Designing a minibinder against a lipocalin-like protein

The target is a lipocalin-like domain-containing protein from Flavobacteriaceae.

Target sequence: MKMFKTILLLLCISIMPSCSSDDSNNNQGDNNSFFTKIDGEDFDADFASGFVTTFNTTITISGSDGNGKEVTLIFPITATAGSTYTIQSLDFVASYNADENDVSMANSEGSITITSHDTDDKRVSGTFNFVTEPVMVGSSNGYTFTEGSFDVKYTEL

Starting binder: NKEIRKLFFIAELFFKDVIKDGGAPEEELEDVYDSVVEMAMKKNPTEEEIKEVAEKIEKALEVLENNKVVGPEELADQEEMAKELLRKLKALN

Structure prediction before any mutation:
Amino acid sequence: MKMFKTILLLLCISIMPSCSSDDSNNNQGDNNSFFTKIDGEDFDADFASGFVTTFNTTITISGSDGNGKEVTLIFPITATAGSTYTIQSLDFVASYNADENDVSMANSEGSITITSHDTDDKRVSGTFNFVTEPVMVGSSNGYTFTEGSFDVKYTEL
Amino acid sequence: NKEIRKLFFIAELFFKDVIKDGGAPEEELEDVYDSVVEMAMKKNPTEEEIKEVAEKIEKALEVLENNKVVGPEELADQEEMAKELLRKLKALN
Repeated sequence: MKMFKTILLLLCISIMPSCSSDDSNNNQGDNNSFFTKIDGEDFDADFASGFVTTFNTTITISGSDGNGKEVTLIFPITATAGSTYTIQSLDFVASYNADENDVSMANSEGSITITSHDTDDKRVSGTFNFVTEPVMVGSSNGYTFTEGSFDVKYTEL
Repeated sequence: NKEIRKLFFIAELFFKDVIKDGGAPEEELEDVYDSVVEMAMKKNPTEEEIKEVAEKIEKALEVLENNKVVGPEELADQEEMAKELLRKLKALN
């Protein structure tokens, strides 16, 4: 990790371009959005990203505040506009880290509806709601997620 | 059952963090991630399925140790959690 992060940092420095007047492409996560209410309080993620592994079966979408809070959504890569998955259909995984010691997952209530999925641009958007319950020893909190929405570019690894 | 699903959910979170930290994911790390996600989406996994994923977790932990690119404290704690998870999964057989 540290050696890998150091190599990436050095590569970024050494490839600093002299011109960048038009940046209409990638590396962006630009215009990514991820929003939800958590127990009625606004969570507007400062960082939103997604990935698909080379095995290409599910999309993992995350929204984070950069301070330890992170919401994660996982659903099938085959999703299209109008696709709806529920926690009980077993095709949707949702979780929340309030911090490293406060981890919970949706286990009974929740759904996600995909509003668009552009496979050429690798961009997916949707809405969600769910209720989490704690999953770790020492963790006692569940949370309610309402008015969830995202519009995120994902990376194929 | 519900407790097994929670164990695979914890594994998903660990390997998600490993992948997101840009540890140039080896095929084994991507394979175990997809496998634990699949198991978290199963209602009643079979004993054979559990053993297969436990073997993948063990292999992925070997990959992490062999690469030696981890920051000591962050991944050491996560690695210990993954090893404890592996012990619990093997005990469920």

All structures and binding effects described here are computed predictions, and none has been measured.

1. What happens when the starting binder, our first baseline, takes K20M in helix 1 and M41H in helix 2? The predicted effect is strongly negative. In the baseline, K20 lies against target F51, hydrogen-bonds to target S62 and forms a salt bridge with target E70, while M41 nestles among target T58, I74, L90 and V93. The mutant cannot be placed reliably on the target. Losing the charge or putting a polar ring into a largely hydrophobic patch could each be responsible, and neither substitution is kept.

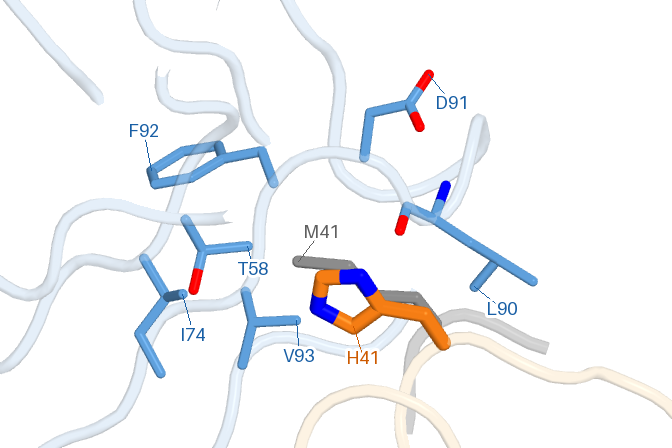
M41H near target T58, I74, L90 and V93, with the old side chain in gray, the new one in orange and target residues in blue. Only one of the repeated predictions is pictured each time, with dashes for its possible hydrogen bonds; the text goes by what most predictions agree on, which may be fewer bonds.

2. How does the binder fare with I19L in helix 1 and L85A in helix 4? It is more likely to bind, by the model. L19 keeps the isoleucine's contact with target F51 and also reaches target L157, and binder K2 gains a contact with target N107. Position 85 has no lasting contact before or after. Leucine branches farther from the backbone and suits helices well, which may help, but the two substitutions cannot be judged separately. Both enter the baseline.

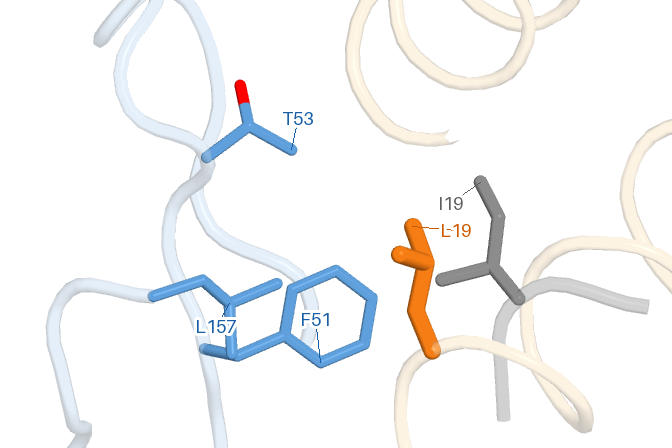
I19L beside target F51, T53 and L157.

3. Does it matter if a binder loop loses a negative charge through E74V? The prediction hardly moves. Neither glutamate nor valine makes steady contact with the target here, which probably explains the indifference. Elsewhere, binder E30 picks up a contact with target L157, to no evident benefit. The baseline keeps E74.

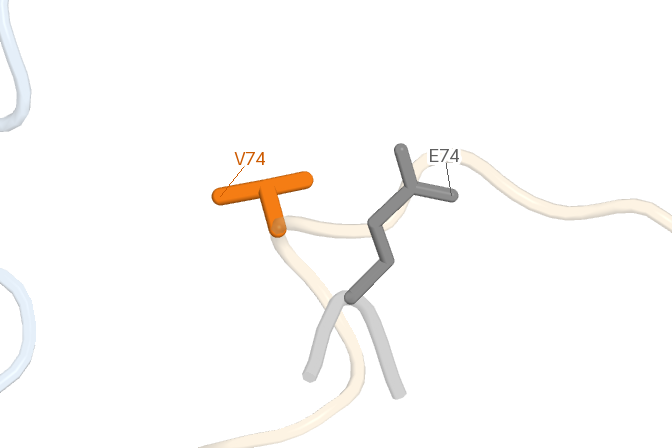
E74V, with the old binder laid onto the new pose and no target residue near enough to draw.

4. What about D17Y in the binder's helix 1, together with Q78I in helix 4? This mutant is far less likely to bind, by the model. D17 sits near the like-charged target E70, so replacing it might seem helpful, and Q78 has no regular partner on the target. Yet the mutant yields no trustworthy arrangement of the complex. The old contacts do not explain the loss, and both substitutions are dropped.

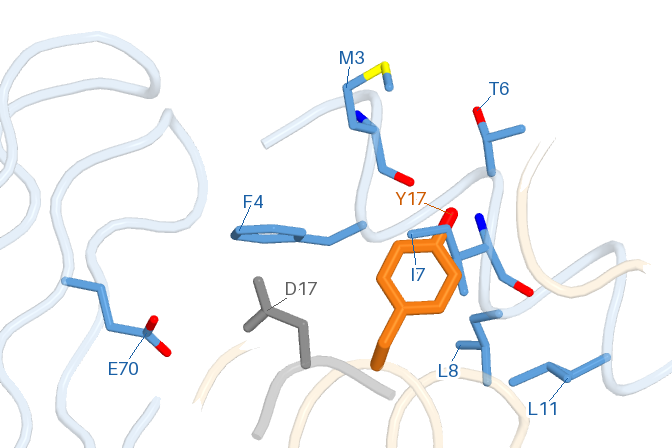
D17Y laid onto the baseline's pose, near target E70 and N-terminal residues including F4, I7 and L11.

5. What follows from K6R in the binder's helix 1, paired with Q78V in helix 4? The predicted effect is large and negative. K6 rests on target M105 and V135, forms a salt bridge with target E133 and hydrogen-bonds to the backbone of target P134. Arginine retains only the E133 and V135 contacts, while V78 meets target C12 and M16. The binder shifts, parting its R5 from target L90 and its F9 from target V135. Lysine may fit this site better, but this mutant and the previous one both put a branched hydrophobic residue at position 78, which could also be the cause. The baseline stands.

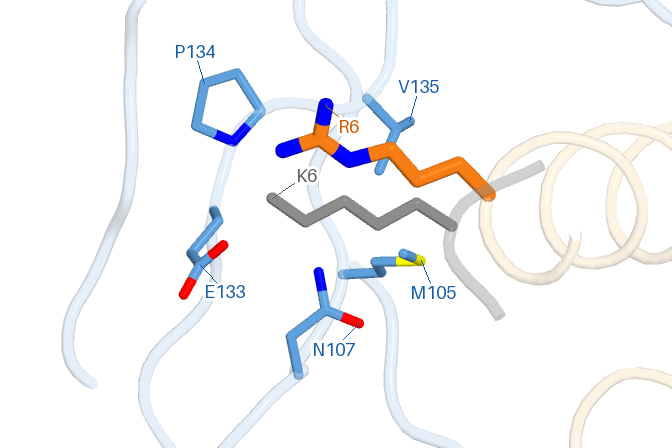
K6R among target M105, N107, E133, P134 and V135.

6. Suppose the binder takes E30T in helix 2 and M81Y in helix 4: what changes? The predicted effect is roughly neutral. E30 lies along target T53, T54 and F55 and hydrogen-bonds to T54, whereas the shorter threonine only grazes T53 and T54. Y81 keeps the methionine's contact with target M136 and adds a hydrogen bond to target N101. The binder also moves, and its V37 meets target T58. Gains may be offsetting losses, and neither substitution is carried forward.

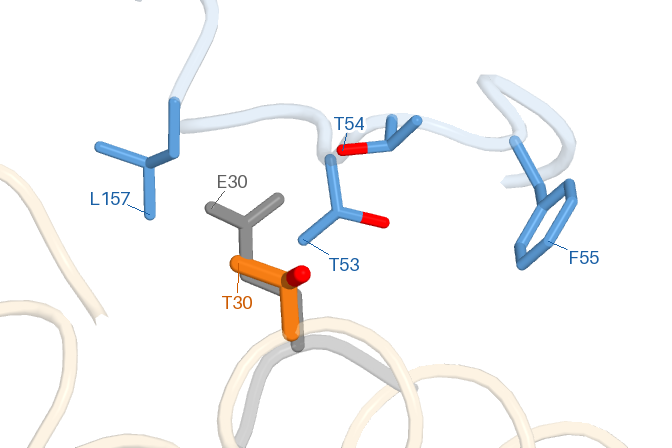
E30T next to target T53, T54, F55 and L157.

7. How does the binder respond to G23P in a loop, plus D34E, V37I and M41K in helix 2? By the model, it becomes much less likely to bind. In the baseline, D34 hydrogen-bonds to target T53 and touches target F55, V37 leans on target I74, and M41 covers the patch around target I74, L90 and V93. The mutant's position is too uncertain to give new contacts. As with M41H, a polar side chain in that patch is a plausible culprit, though proline could also distort the loop and the other substitutions may contribute. All are discarded.

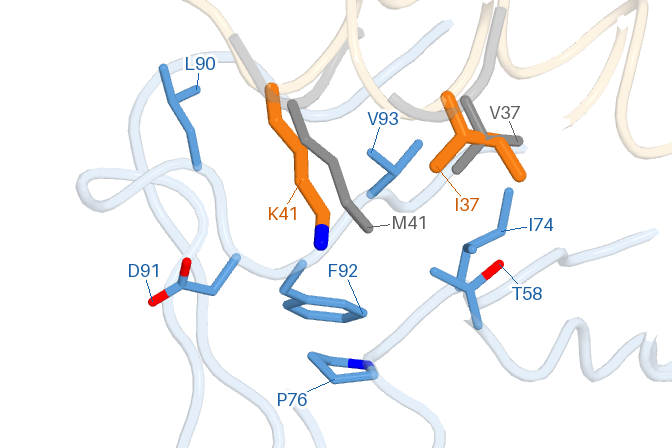
M41K and V37I laid onto the baseline's pose, near target T58, I74, L90 and V93.

8. What does F9V do, trading an aromatic ring in the binder's helix 1 for a small branched side chain? The predicted effect is positive. F9 touches target V93, S95, M105 and V135, and valine keeps only M105. However, its neighbors on the helix gain contacts: R5 with target M105, and L13 with target S95. The ring may have been holding the helix away from the target's sheet, so a residue with many contacts is not always the best fit. F9V joins the baseline.

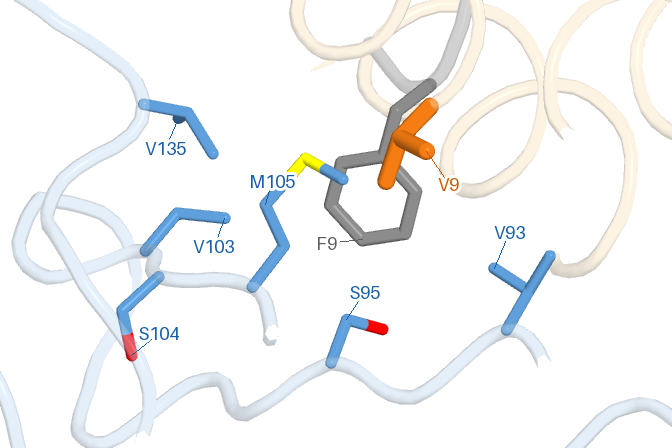
F9V facing target V93, S95, M105 and V135.

9. Does removing a hydroxyl from the binder's helix 2, through S35A, make a difference? The mutant is about as likely to bind as the baseline, by the model. Neither side chain engages the target steadily. Elsewhere, binder K20 gains a hydrogen bond to target S62, while binder E30 loses packing against target T54 and F55, changes that may cancel out. S35 stays.

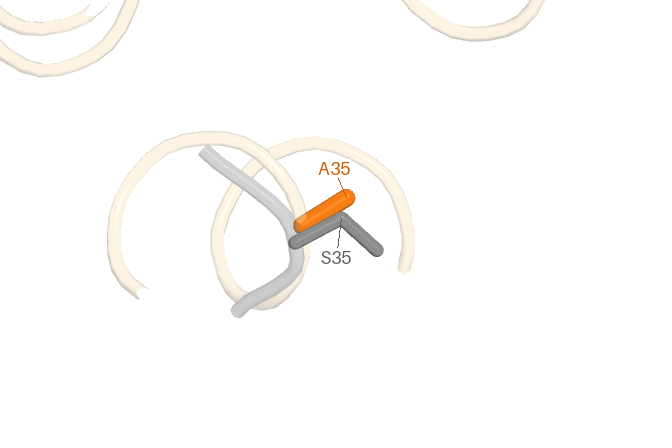
S35A, with no target residue close enough to be shown.

10. And if the binder's helix 1 exchanges an acid for an aromatic ring, with D21F? There is essentially no predicted effect. D21 only brushes target I7, and phenylalanine finds no lasting partner. A hydrophobic side chain presumably adds little without a surface to bury itself against. The baseline is unchanged.

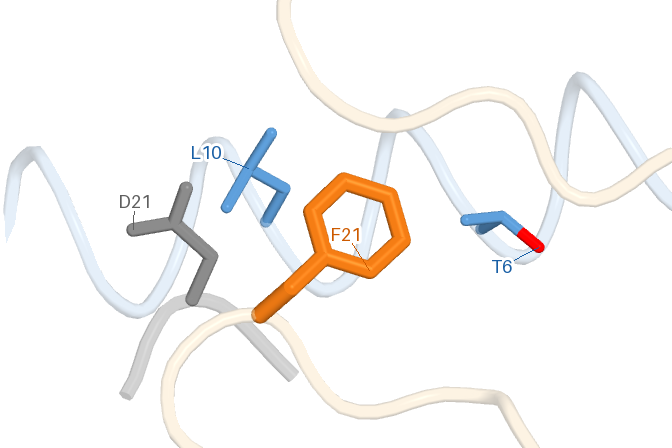
D21F near target T6 and L10.

11. What comes of combining R5I and L13F in the binder's helix 1? The predicted effect is sharply negative. R5 lies against target L90 and M105 and hydrogen-bonds to target N107, while L13 rests on target S95. No dependable complex emerges for the mutant. Isoleucine cannot make the arginine's hydrogen bond, and phenylalanine may crowd the sheet, but this pair alone cannot tell those explanations apart. Neither is adopted.

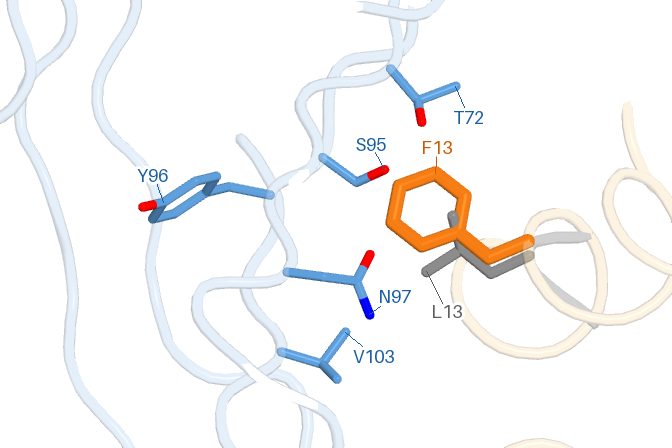
L13F laid onto the baseline's pose, by target T72, S95, N97 and V103.

12. What if binder L13 is left alone and the only substitution is R5V? The mutant is far less likely to bind, by the model. Its placement is uncertain, but valine is probably too short to span target L90 and M105, and its side chain offers no hydrogen bond to target N107. Changing position 5 is thus enough to cause a large predicted loss, and the baseline retains R5.

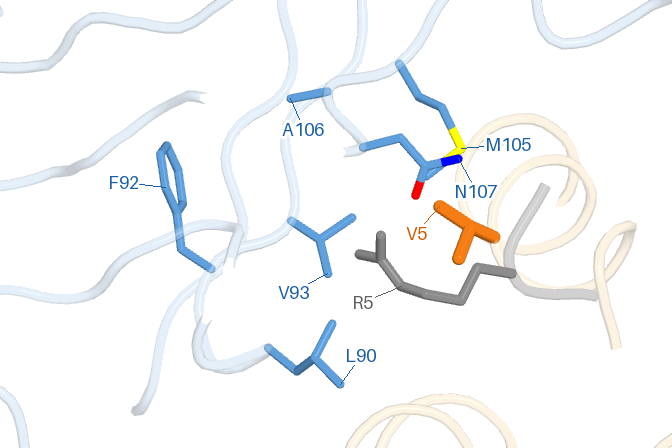
R5V laid onto the baseline's pose, near target L90, M105 and N107.

13. How does a long, flexible side chain do at the same binder position, with R5M? Again the predicted effect is strongly negative, and the model cannot settle on how the mutant sits. Methionine could in principle pack against target L90 and M105, but it cannot donate a hydrogen bond to target N107. Taken with isoleucine and valine, this suggests that arginine's charged, hydrogen-bonding tip matters and that length alone is not enough. R5 remains.

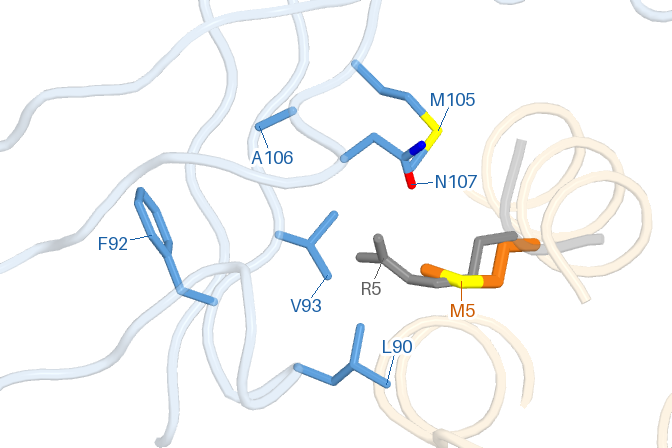
R5M beside target L90, V93, M105 and N107.

14. What is the result of I10T, E26Y, Y33H and N67M, spread over the binder's first three helices and a loop? Together they have little predicted effect. Threonine loosens the contact of I10 with target V135. H33 still lies on target F51 but lacks the tyrosine's hydrogen bond to target T60. Position 26 has no steady partner either way, and position 67 goes from skimming target K2 and F4 to skimming F4 alone. Binder K16 gains target T60, while binder D34 loses target F55. The set appears tolerated but is not kept.

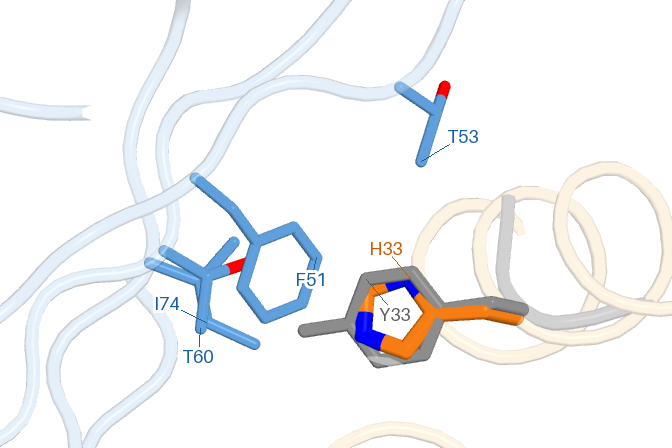
Y33H among target F51, T53, T60 and I74.

15. What does L29Q, a polar substitution in the binder's helix 2, bring about? Binding becomes much less likely, by the model. Neither residue holds a contact with the target, yet the binder shifts. Its R5 loses the hydrogen bond to target N107, and its K6 loses both packing against target E133 and the hydrogen bond to the backbone of target P134. Leucine may support the binder's own fold and so position helix 1 indirectly. The baseline keeps L29.

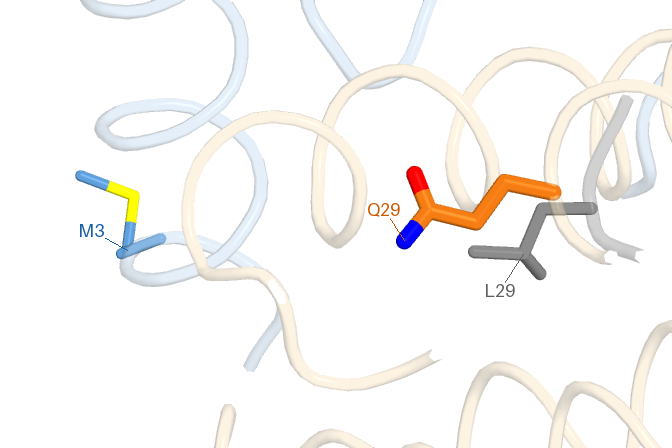
L29Q with target M3 nearby.

16. Where do E12I and D21K in helix 1, P25I in a loop and L64V in helix 3 leave the binder? The predicted effect is positive, although the substituted residues' own contacts do not explain it. I12 only grazes target I74, against which E12 packed. Position 21 loses its faint touch on target I7, position 25 leaves target L157, and position 64 still has no steady contact. Elsewhere, binder K16 gains target T60 and binder V37 gains target T58, though binder E3 nears the like-charged target E133. The helices may seat better overall, but no single substitution can take the credit. All four enter the baseline.

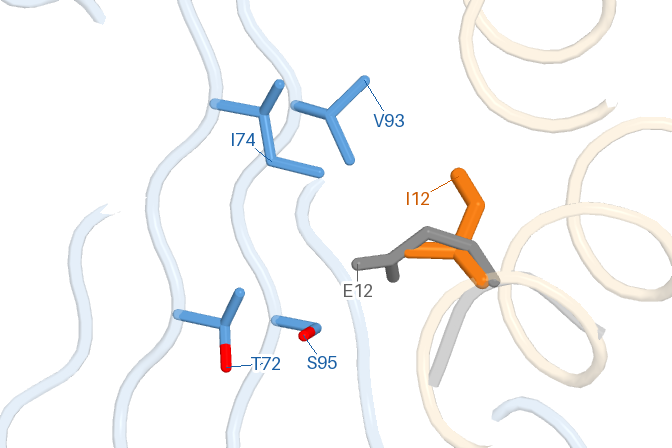
E12I near target T72, I74, V93 and S95.

The best design is this last baseline, which carries F9V, E12I, I19L, D21K, P25I, L64V and L85A. By the model it is far more likely to bind than the starting binder, and its interface is predicted with confidence.

Final binder: NKEIRKLFVIAILFFKDVLKKGGAIEEELEDVYDSVVEMAMKKNPTEEEIKEVAEKIEKALEVVENNKVVGPEELADQEEMAKEALRKLKALN

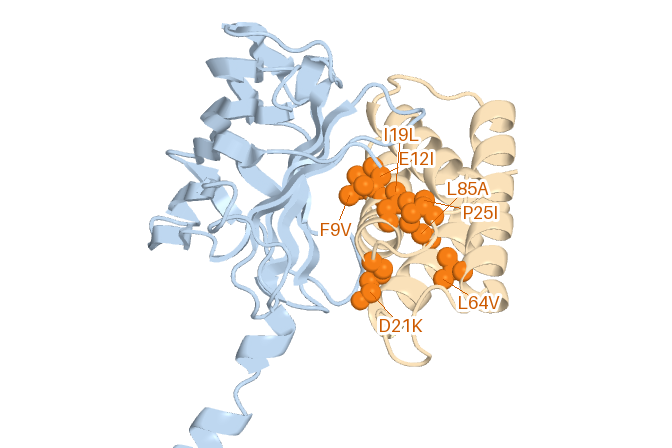
The whole final complex, with the target in pale blue, the binder in pale orange and the side chains that differ from the start as orange spheres.

Against this target, the predictions favor a binder that lays helices 1 and 2 across the sheet and its adjoining loops. The clearest preferences, each shown by single substitutions, are arginine at binder position 5 to reach target L90, M105 and N107, a small hydrophobic valine at position 9 against target M105, and leucine at position 29, probably for structural support.

Other preferences rest on contacts and combined substitutions, so they are less certain. Binder lysines meet the target's acids, with K6 at target E133 and both K16 and K20 at target E70. Binder L19 and an aromatic ring at position 33 cover target F51, while binder M41 fills the hydrophobic patch at target I74, L90 and V93. Binder E30 and D34 hydrogen-bond to the target loop at T53 and T54, though E30 appears replaceable.

The predictions argue against a hydrophobic replacement for binder R5, a bulky ring at position 9 and a polar glutamine at position 29. More tentatively, they disfavor polar or charged side chains at position 41 and branched hydrophobic ones at position 78.